Biochemist: The target is a YdhG-like domain-containing protein from the Bacteroidota/Chlorobiota group.

Target sequence: MNPLQPVHFRDVGELLEYLPDHERKIVDALRSIIFSCLPGCREKLAYNVPFYSRRKRICFIWPASVPWGNVKKGVRLGFSNGYLLSDELNYLEKGTRKHVYCRDFTSVQEINVDLLKTFLFEAVVVDEELARKKLLKT

Starting minibinder: MSHIEFLEQNIPALKAELVYLRAKLARIINQYEAGEISKKQFERQYGAVRKRLLDVKAQLEENQALYAELKAEQ

The two are predicted to dock like this:
Amino acid sequence: MNPLQPVHFRDVGELLEYLPDHERKIVDALRSIIFSCLPGCREKLAYNVPFYSRRKRICFIWPASVPWGNVKKGVRLGFSNGYLLSDELNYLEKGTRKHVYCRDFTSVQEINVDLLKTFLFEAVVVDEELARKKLLKT
Amino acid sequence: MSHIEFLEQNIPALKAELVYLRAKLARIINQYEAGEISKKQFERQYGAVRKRLLDVKAQLEENQALYAELKAEQ
């Protein structure tokens, strides 16, 4: 248990049971979209929230009800290498973060599925490109 | 037409092109997920549109930097 975090979940199922209904609905929708775009990804809890990885971490879902995420309300979707995504129209929010860019949703209806899929597919490409560049440097 | 006036027209045009290209990426993804195009067709089409999107993004960044520089000189 993280001594500074008041909750601890053993798996995503426990997280989902803990969440209020409006957050759970958003998390369920985001998970469905993520699995559609990232087939074969690994879903694992870190900091009590689900992280999604292929070669490395690609994205995570942080509900407001789970502490330490600085999420005021709703559910945050964060991209671990968000700074490398093509986001000229500022769909993702940088905050004070160098690499992790995020988008918060307060309802399932706020999720633009087609747009979000373009970021998720690009995130897979970036994950593969970073792995290839690291291999070439060595 | 002045450089500032050109940029004031061209910057929105480049932004509109990015919106169009991102919508096109979404359509290609949906076609692939629906089984309407093969994995090879998807990789080719997605790659071409993404390359164009990155090119337009680079042009937009160049135009925005120049616009900011010219406005600062006014």

Structural biologist: Every structure and outcome here is a computed prediction, with no lab measurement behind it.

Biochemist: Would replacing the starting binder, our reference, with the N30D/E33Y variant improve it?

Structural biologist: No, a large setback is predicted. On the binder's first helix, Asn30 hydrogen-bonds to target Asp114, while Glu33 hydrogen-bonds to target Ser36 and forms a salt bridge with Lys117. The variant cannot be placed reliably. Asp30 may repel Asp114, but the swaps aren't separated.

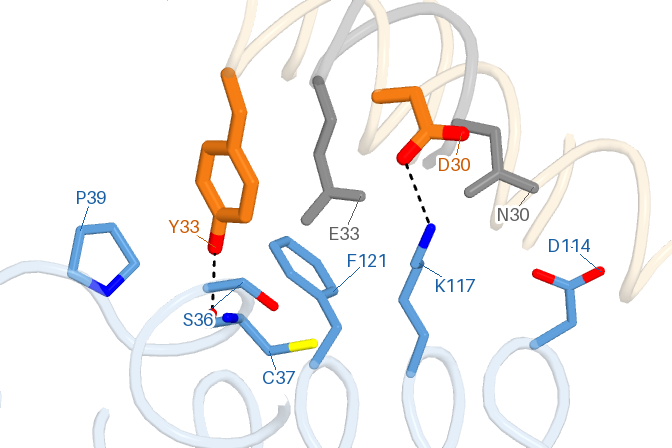
N30D/E33Y near target Ser36, Asp114 and Lys117, with old side chains gray, new ones orange and target residues blue. Throughout, dashed lines are the polar contacts of just the one model drawn; the text counts only contacts that most of the models share.

Biochemist: Does E33Q show enhanced affinity over the reference?

Structural biologist: Yes, predicted affinity is greatly enhanced, making this the reference. Gln33 trades the salt bridge for a hydrogen bond to target Lys117, bonds to Ser36's backbone and touches Phe121. A neutral amide, able to donate and accept hydrogen bonds, plausibly suits this partly aromatic spot.

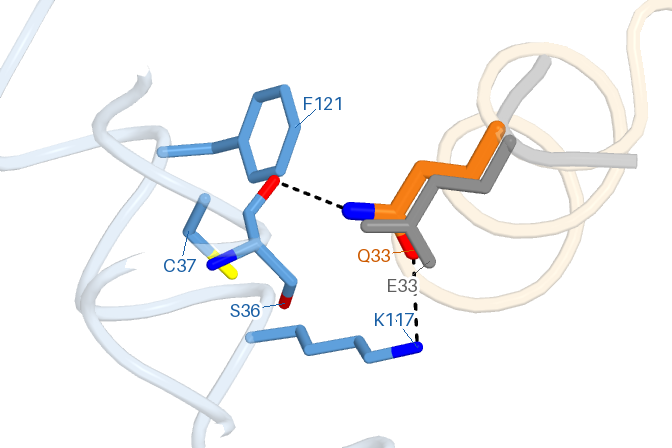
E33Q beside target Ser36, Lys117 and Phe121.

Biochemist: Would K57R tighten or loosen the grip?

Structural biologist: Neither, the model suggests, so Lys57 stays. On the second helix, it touches target Ser86 and Glu88 and bonds to Ser86's backbone. Arginine also touches and bonds to Ser86, apparently doing a similar job.

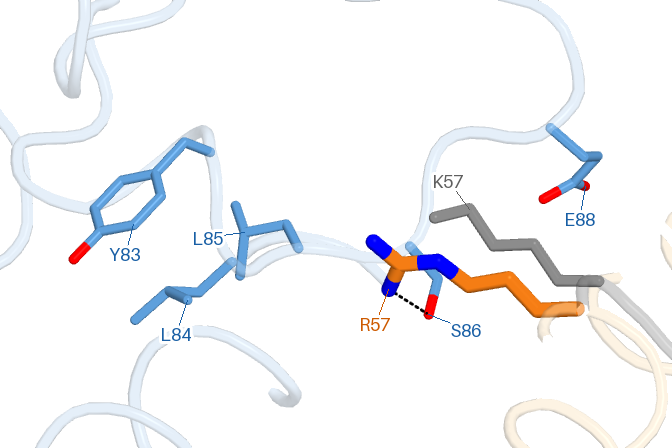
K57R beside target Ser86 and Glu88.

Biochemist: Is N30K/F42V expected to increase affinity?

Structural biologist: No, a large decrease is expected, and no dependable pose emerges. In the reference, Asn30 bonds to target Asp114, and second-helix Phe42 rests against target Phe121. Lysine might be repelled by target Lys117, and valine might be too short to replace the ring.

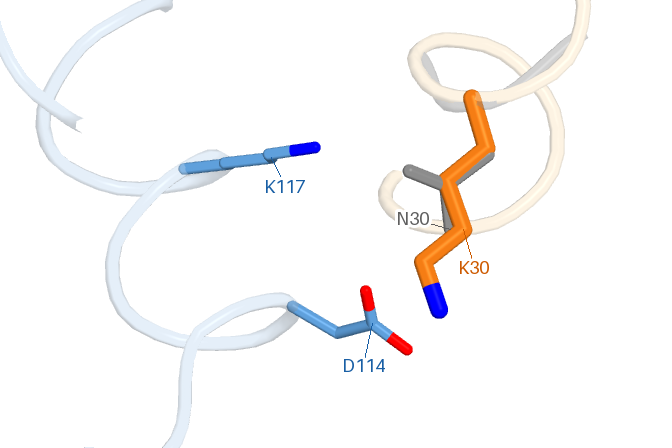
N30K near target Asp114 and Lys117, with the variant overlaid on the earlier pose.

Biochemist: Would moving to R22E/F42A improve our hit?

Structural biologist: No, it's a major predicted setback, with a different pose. First-helix Arg22 hydrogen-bonds to target Ser86 and Thr118, pairs with Glu88 and touches Leu115. The replacement glutamate finds no lasting partner, while Ala42 meets target Leu89 instead of Phe121. Reversing the charge beside Glu88 probably contributes.

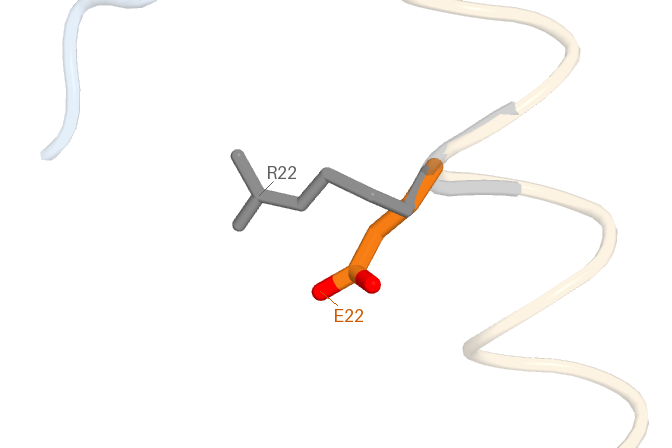
R22E, with the old binder overlaid on the new pose.

Biochemist: Does K15Q/Y46R enhance affinity?

Structural biologist: No, predicted affinity is sharply diminished, and the binder's placement becomes uncertain. First-helix Lys15 has no stable contact in the reference, whereas second-helix Tyr46 lies against target Phe121 and bonds to Glu122's backbone. Losing that ring is the likelier cause.

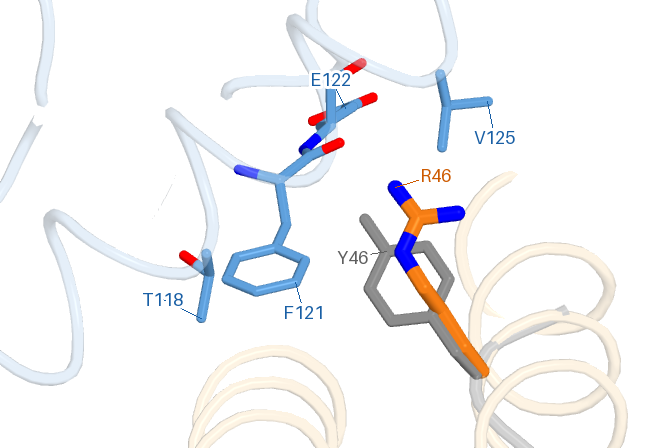
Y46R near target Phe121 and Glu122, with the variant overlaid on the earlier pose.

Biochemist: Would N30E/R50H tighten or loosen the grip?

Structural biologist: Loosen it considerably, by prediction. Glu30 loses the bond to target Asp114. Second-helix Arg50 forms salt bridges with target Glu122 and Glu129, but the shorter, mostly neutral histidine only touches and hydrogen-bonds to Glu122. Either loss could matter.

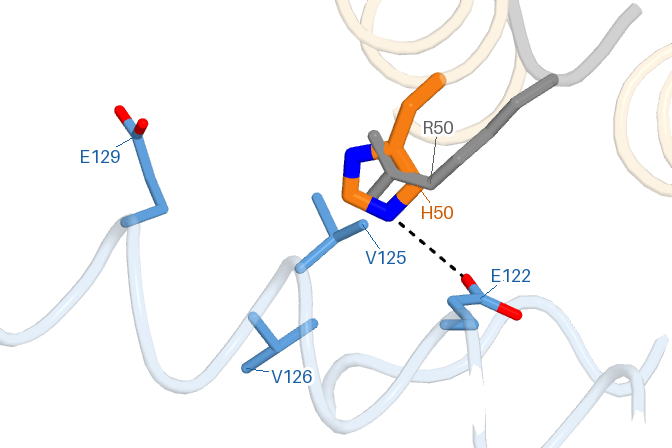
R50H near target Glu122 and Glu129.

Biochemist: Is R22H expected to increase affinity?

Structural biologist: No, a steep decrease is expected. Histidine bonds to target Ser86's backbone and touches Glu88 and Thr118, but loses the salt bridge, the Thr118 hydrogen bond and the Leu115 contact. This step isolates binder Arg22, suggesting that its reach and charge matter.

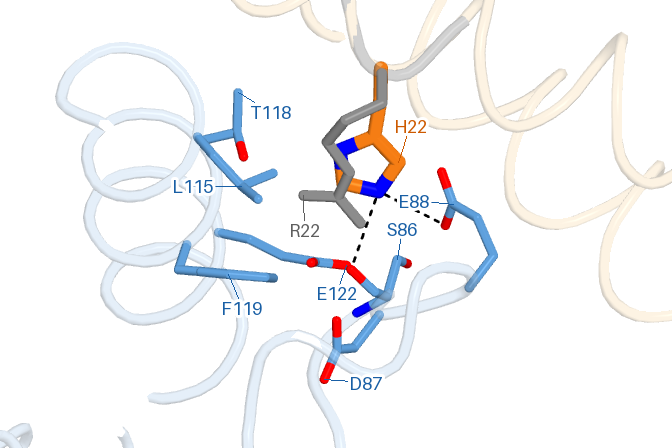
R22H among target Ser86, Glu88, Leu115 and Thr118.

Biochemist: Would adopting L18G/Y46F improve our hit?

Structural biologist: Yes, an improvement is predicted, and it becomes the reference. First-helix Gly18 gives up most of leucine's contact with target Glu88. Phe46 loses tyrosine's hydrogen bond but lies against target Phe121, Glu122 and Val125, while binder Lys15 now reaches target Leu89. A plain ring may suit that patch, though neither swap can take sole credit.

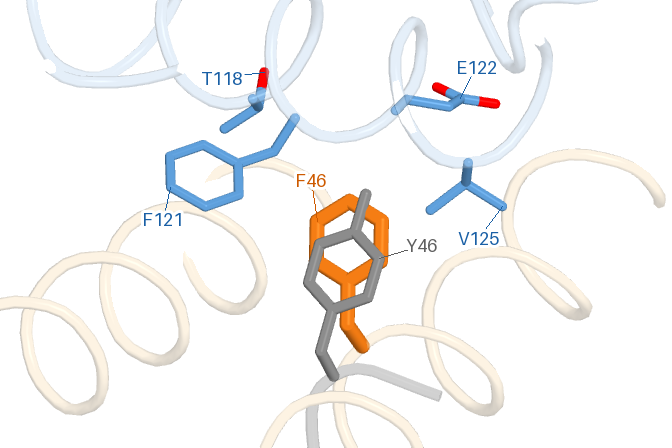
Y46F beside target Phe121, Glu122 and Val125.

Biochemist: Does Y20S/L53H show enhanced affinity?

Structural biologist: Yes, modelled affinity is enhanced, and both swaps join the reference. First-helix position 20 has no persistent contact either way. On the second helix, Leu53 merely touches target Glu88, whereas histidine hydrogen-bonds to it and meets Ser86. A polar side chain may fit that loop better, though its effect isn't isolated.

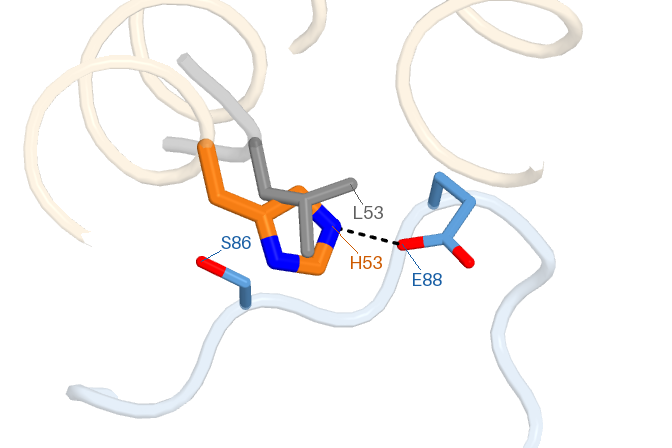
L53H beside target Ser86 and Glu88.

Biochemist: Would K24E tighten or loosen the grip?

Structural biologist: Likely neither, by prediction, so the reference stands. Neither lysine nor glutamate engages the target from this first-helix position.

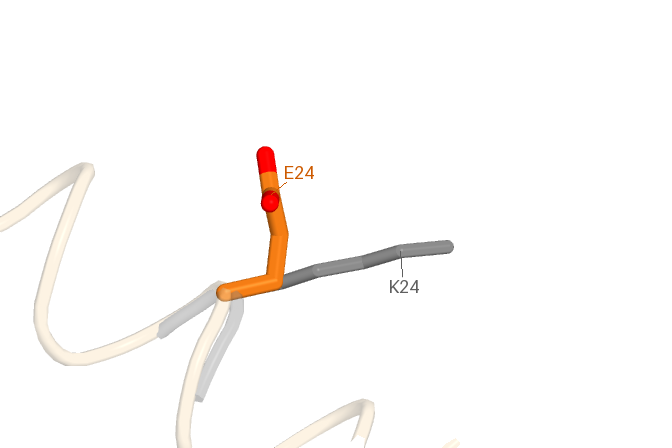
K24E, with no target residue nearby.

Biochemist: Is Y32A/L54F expected to increase affinity?

Structural biologist: No, a large drop is expected. First-helix Tyr32 leans on target Phe121, a contact alanine loses. Second-helix Leu54 only grazes the target, while phenylalanine presses against its Leu85 and Ser86. The missing ring or the added bulk could be responsible.

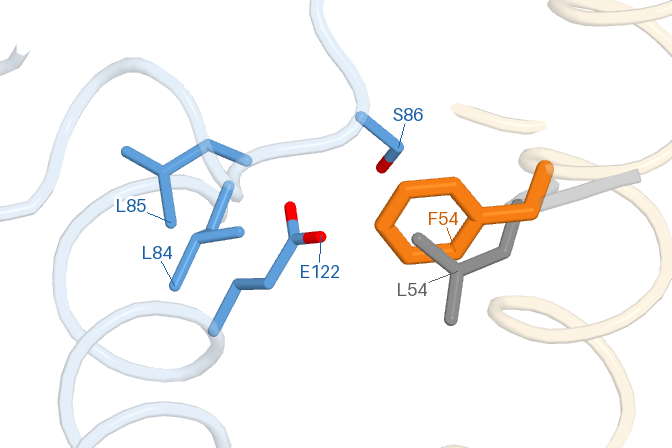
L54F beside target Leu84, Leu85 and Ser86.

Biochemist: Would switching to K51A improve our hit?

Structural biologist: No, it's a lateral change in the model and isn't kept. This second-helix position makes no lasting target contact before or after.

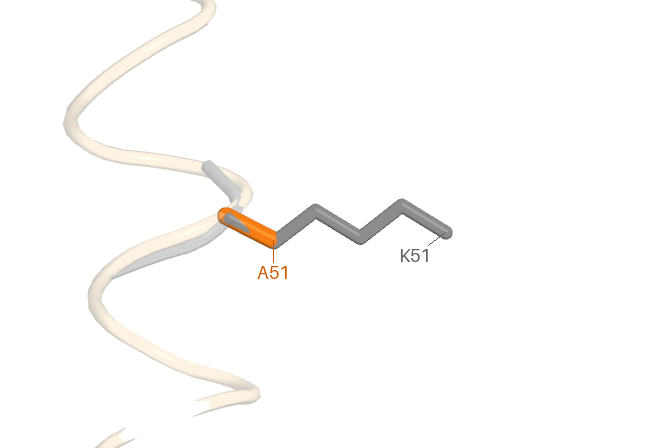
K51A, with no target residue close enough to draw.

Biochemist: Does L66F enhance affinity?

Structural biologist: No, computed affinity is comparable, so Leu66 stays. Both side chains sit off the interface, late in the second helix.

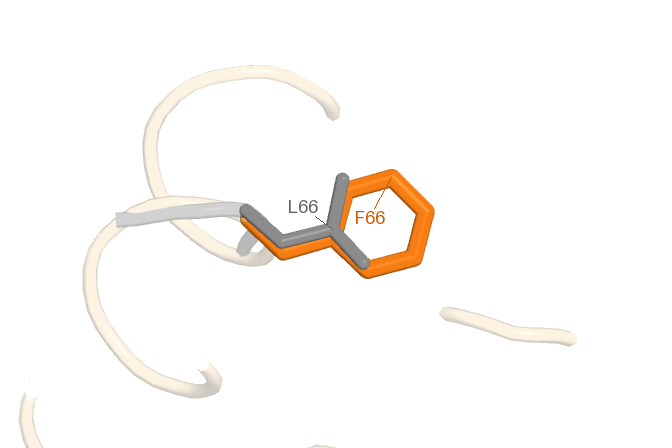
L66F, with no target residue in range.

Biochemist: Would V19E/I29M tighten or loosen the grip?

Structural biologist: Loosen it greatly, the model predicts. Both sit on the first helix. Val19 touches target Leu89, whereas glutamate only brushes Glu88, a like charge. Met29 keeps isoleucine's target partners, Lys117, Thr118 and Phe121, but binder Asn30 and Gln33 lose their bonds to target Asp114 and Lys117. Either swap might unsettle the helix's fit.

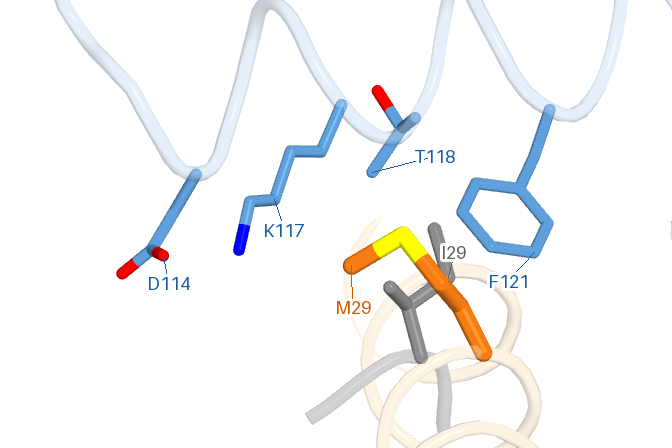
I29M beside target Lys117, Thr118 and Phe121.

Biochemist: Is R22E/L25F expected to increase affinity?

Structural biologist: No, a large decrease is expected, and the pose changes. First-helix Phe25 meets target Thr118 more fully than leucine does, but binder Arg22's network disappears, leaving glutamate near the negative target Asp114. That fits the earlier losses at position 22.

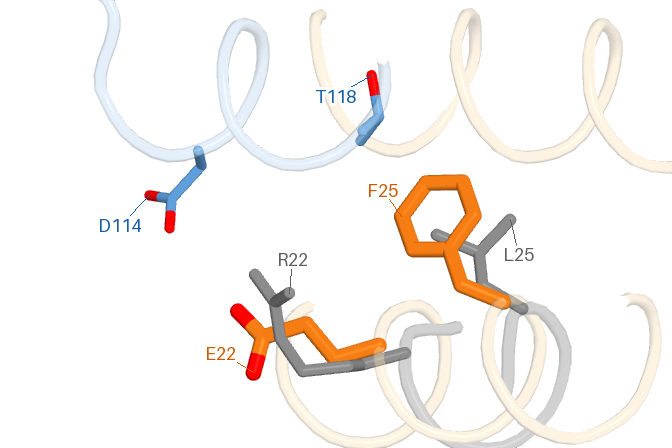
R22E/L25F near target Asp114 and Thr118, with the old binder overlaid on the new pose.

Biochemist: Would taking Y32R/K57R improve our hit?

Structural biologist: No, a severe setback is predicted. Arg32 loses tyrosine's contact with target Phe121. Lys57 here bonds to target Tyr83's backbone and lies along Leu84, Leu85 and Ser86, while arginine bonds to Leu85's backbone and touches Ser86. K57R alone changes little on an earlier reference, so suspicion falls on Y32R.

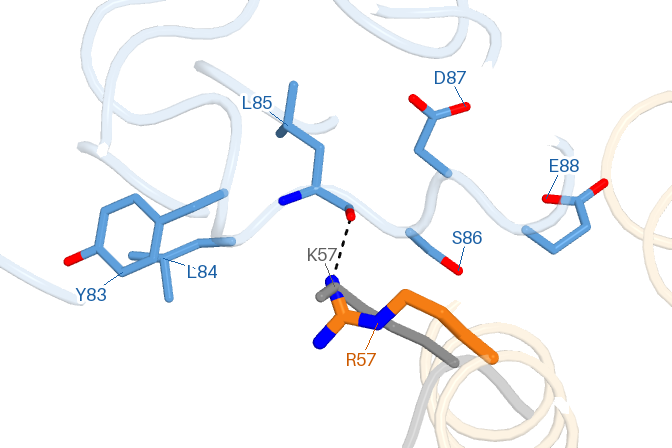
K57R beside target Tyr83, Leu84, Leu85 and Ser86.

Biochemist: Which design comes out best overall?

Structural biologist: The one carrying L18G/Y20S/E33Q/Y46F/L53H. It is predicted to bind far better than the start, with a confidently modelled interface.

Its sequence: MSHIEFLEQNIPALKAEGVSLRAKLARIINQYQAGEISKKQFERQFGAVRKRHLDVKAQLEENQALYAELKAEQ

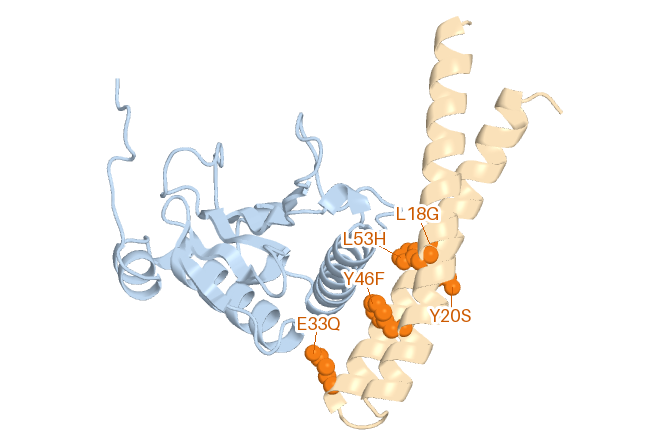
The final complex, with the target pale blue, the binder pale orange and side chains differing from the start as orange spheres.

Biochemist: So what does this target want from a binder?

Structural biologist: The predictions favor arginine at binder position 22, spanning the target's Ser86–Glu88 loop and its Thr118 helix, and glutamine over glutamate at 33. Single swaps support both.

The rest comes mostly from paired swaps and contacts. Around target Phe121, the predictions favor isoleucine at binder position 29 and aromatic rings at 32, 42 and 46. The target's acids suit hydrogen-bond donors or positive charges: binder Asn30 for Asp114, Arg50 for Glu122 and Glu129, and His53 for Glu88. Binder Val19 covers target Leu89, and a long basic side chain at 57 follows the loop.

They argue against replacing Arg22, stripping rings from around target Phe121, or putting acids at binder positions 19, 22 and 30, near the target's own. The swaps away from the interface at 24, 51 and 66 make little predicted difference.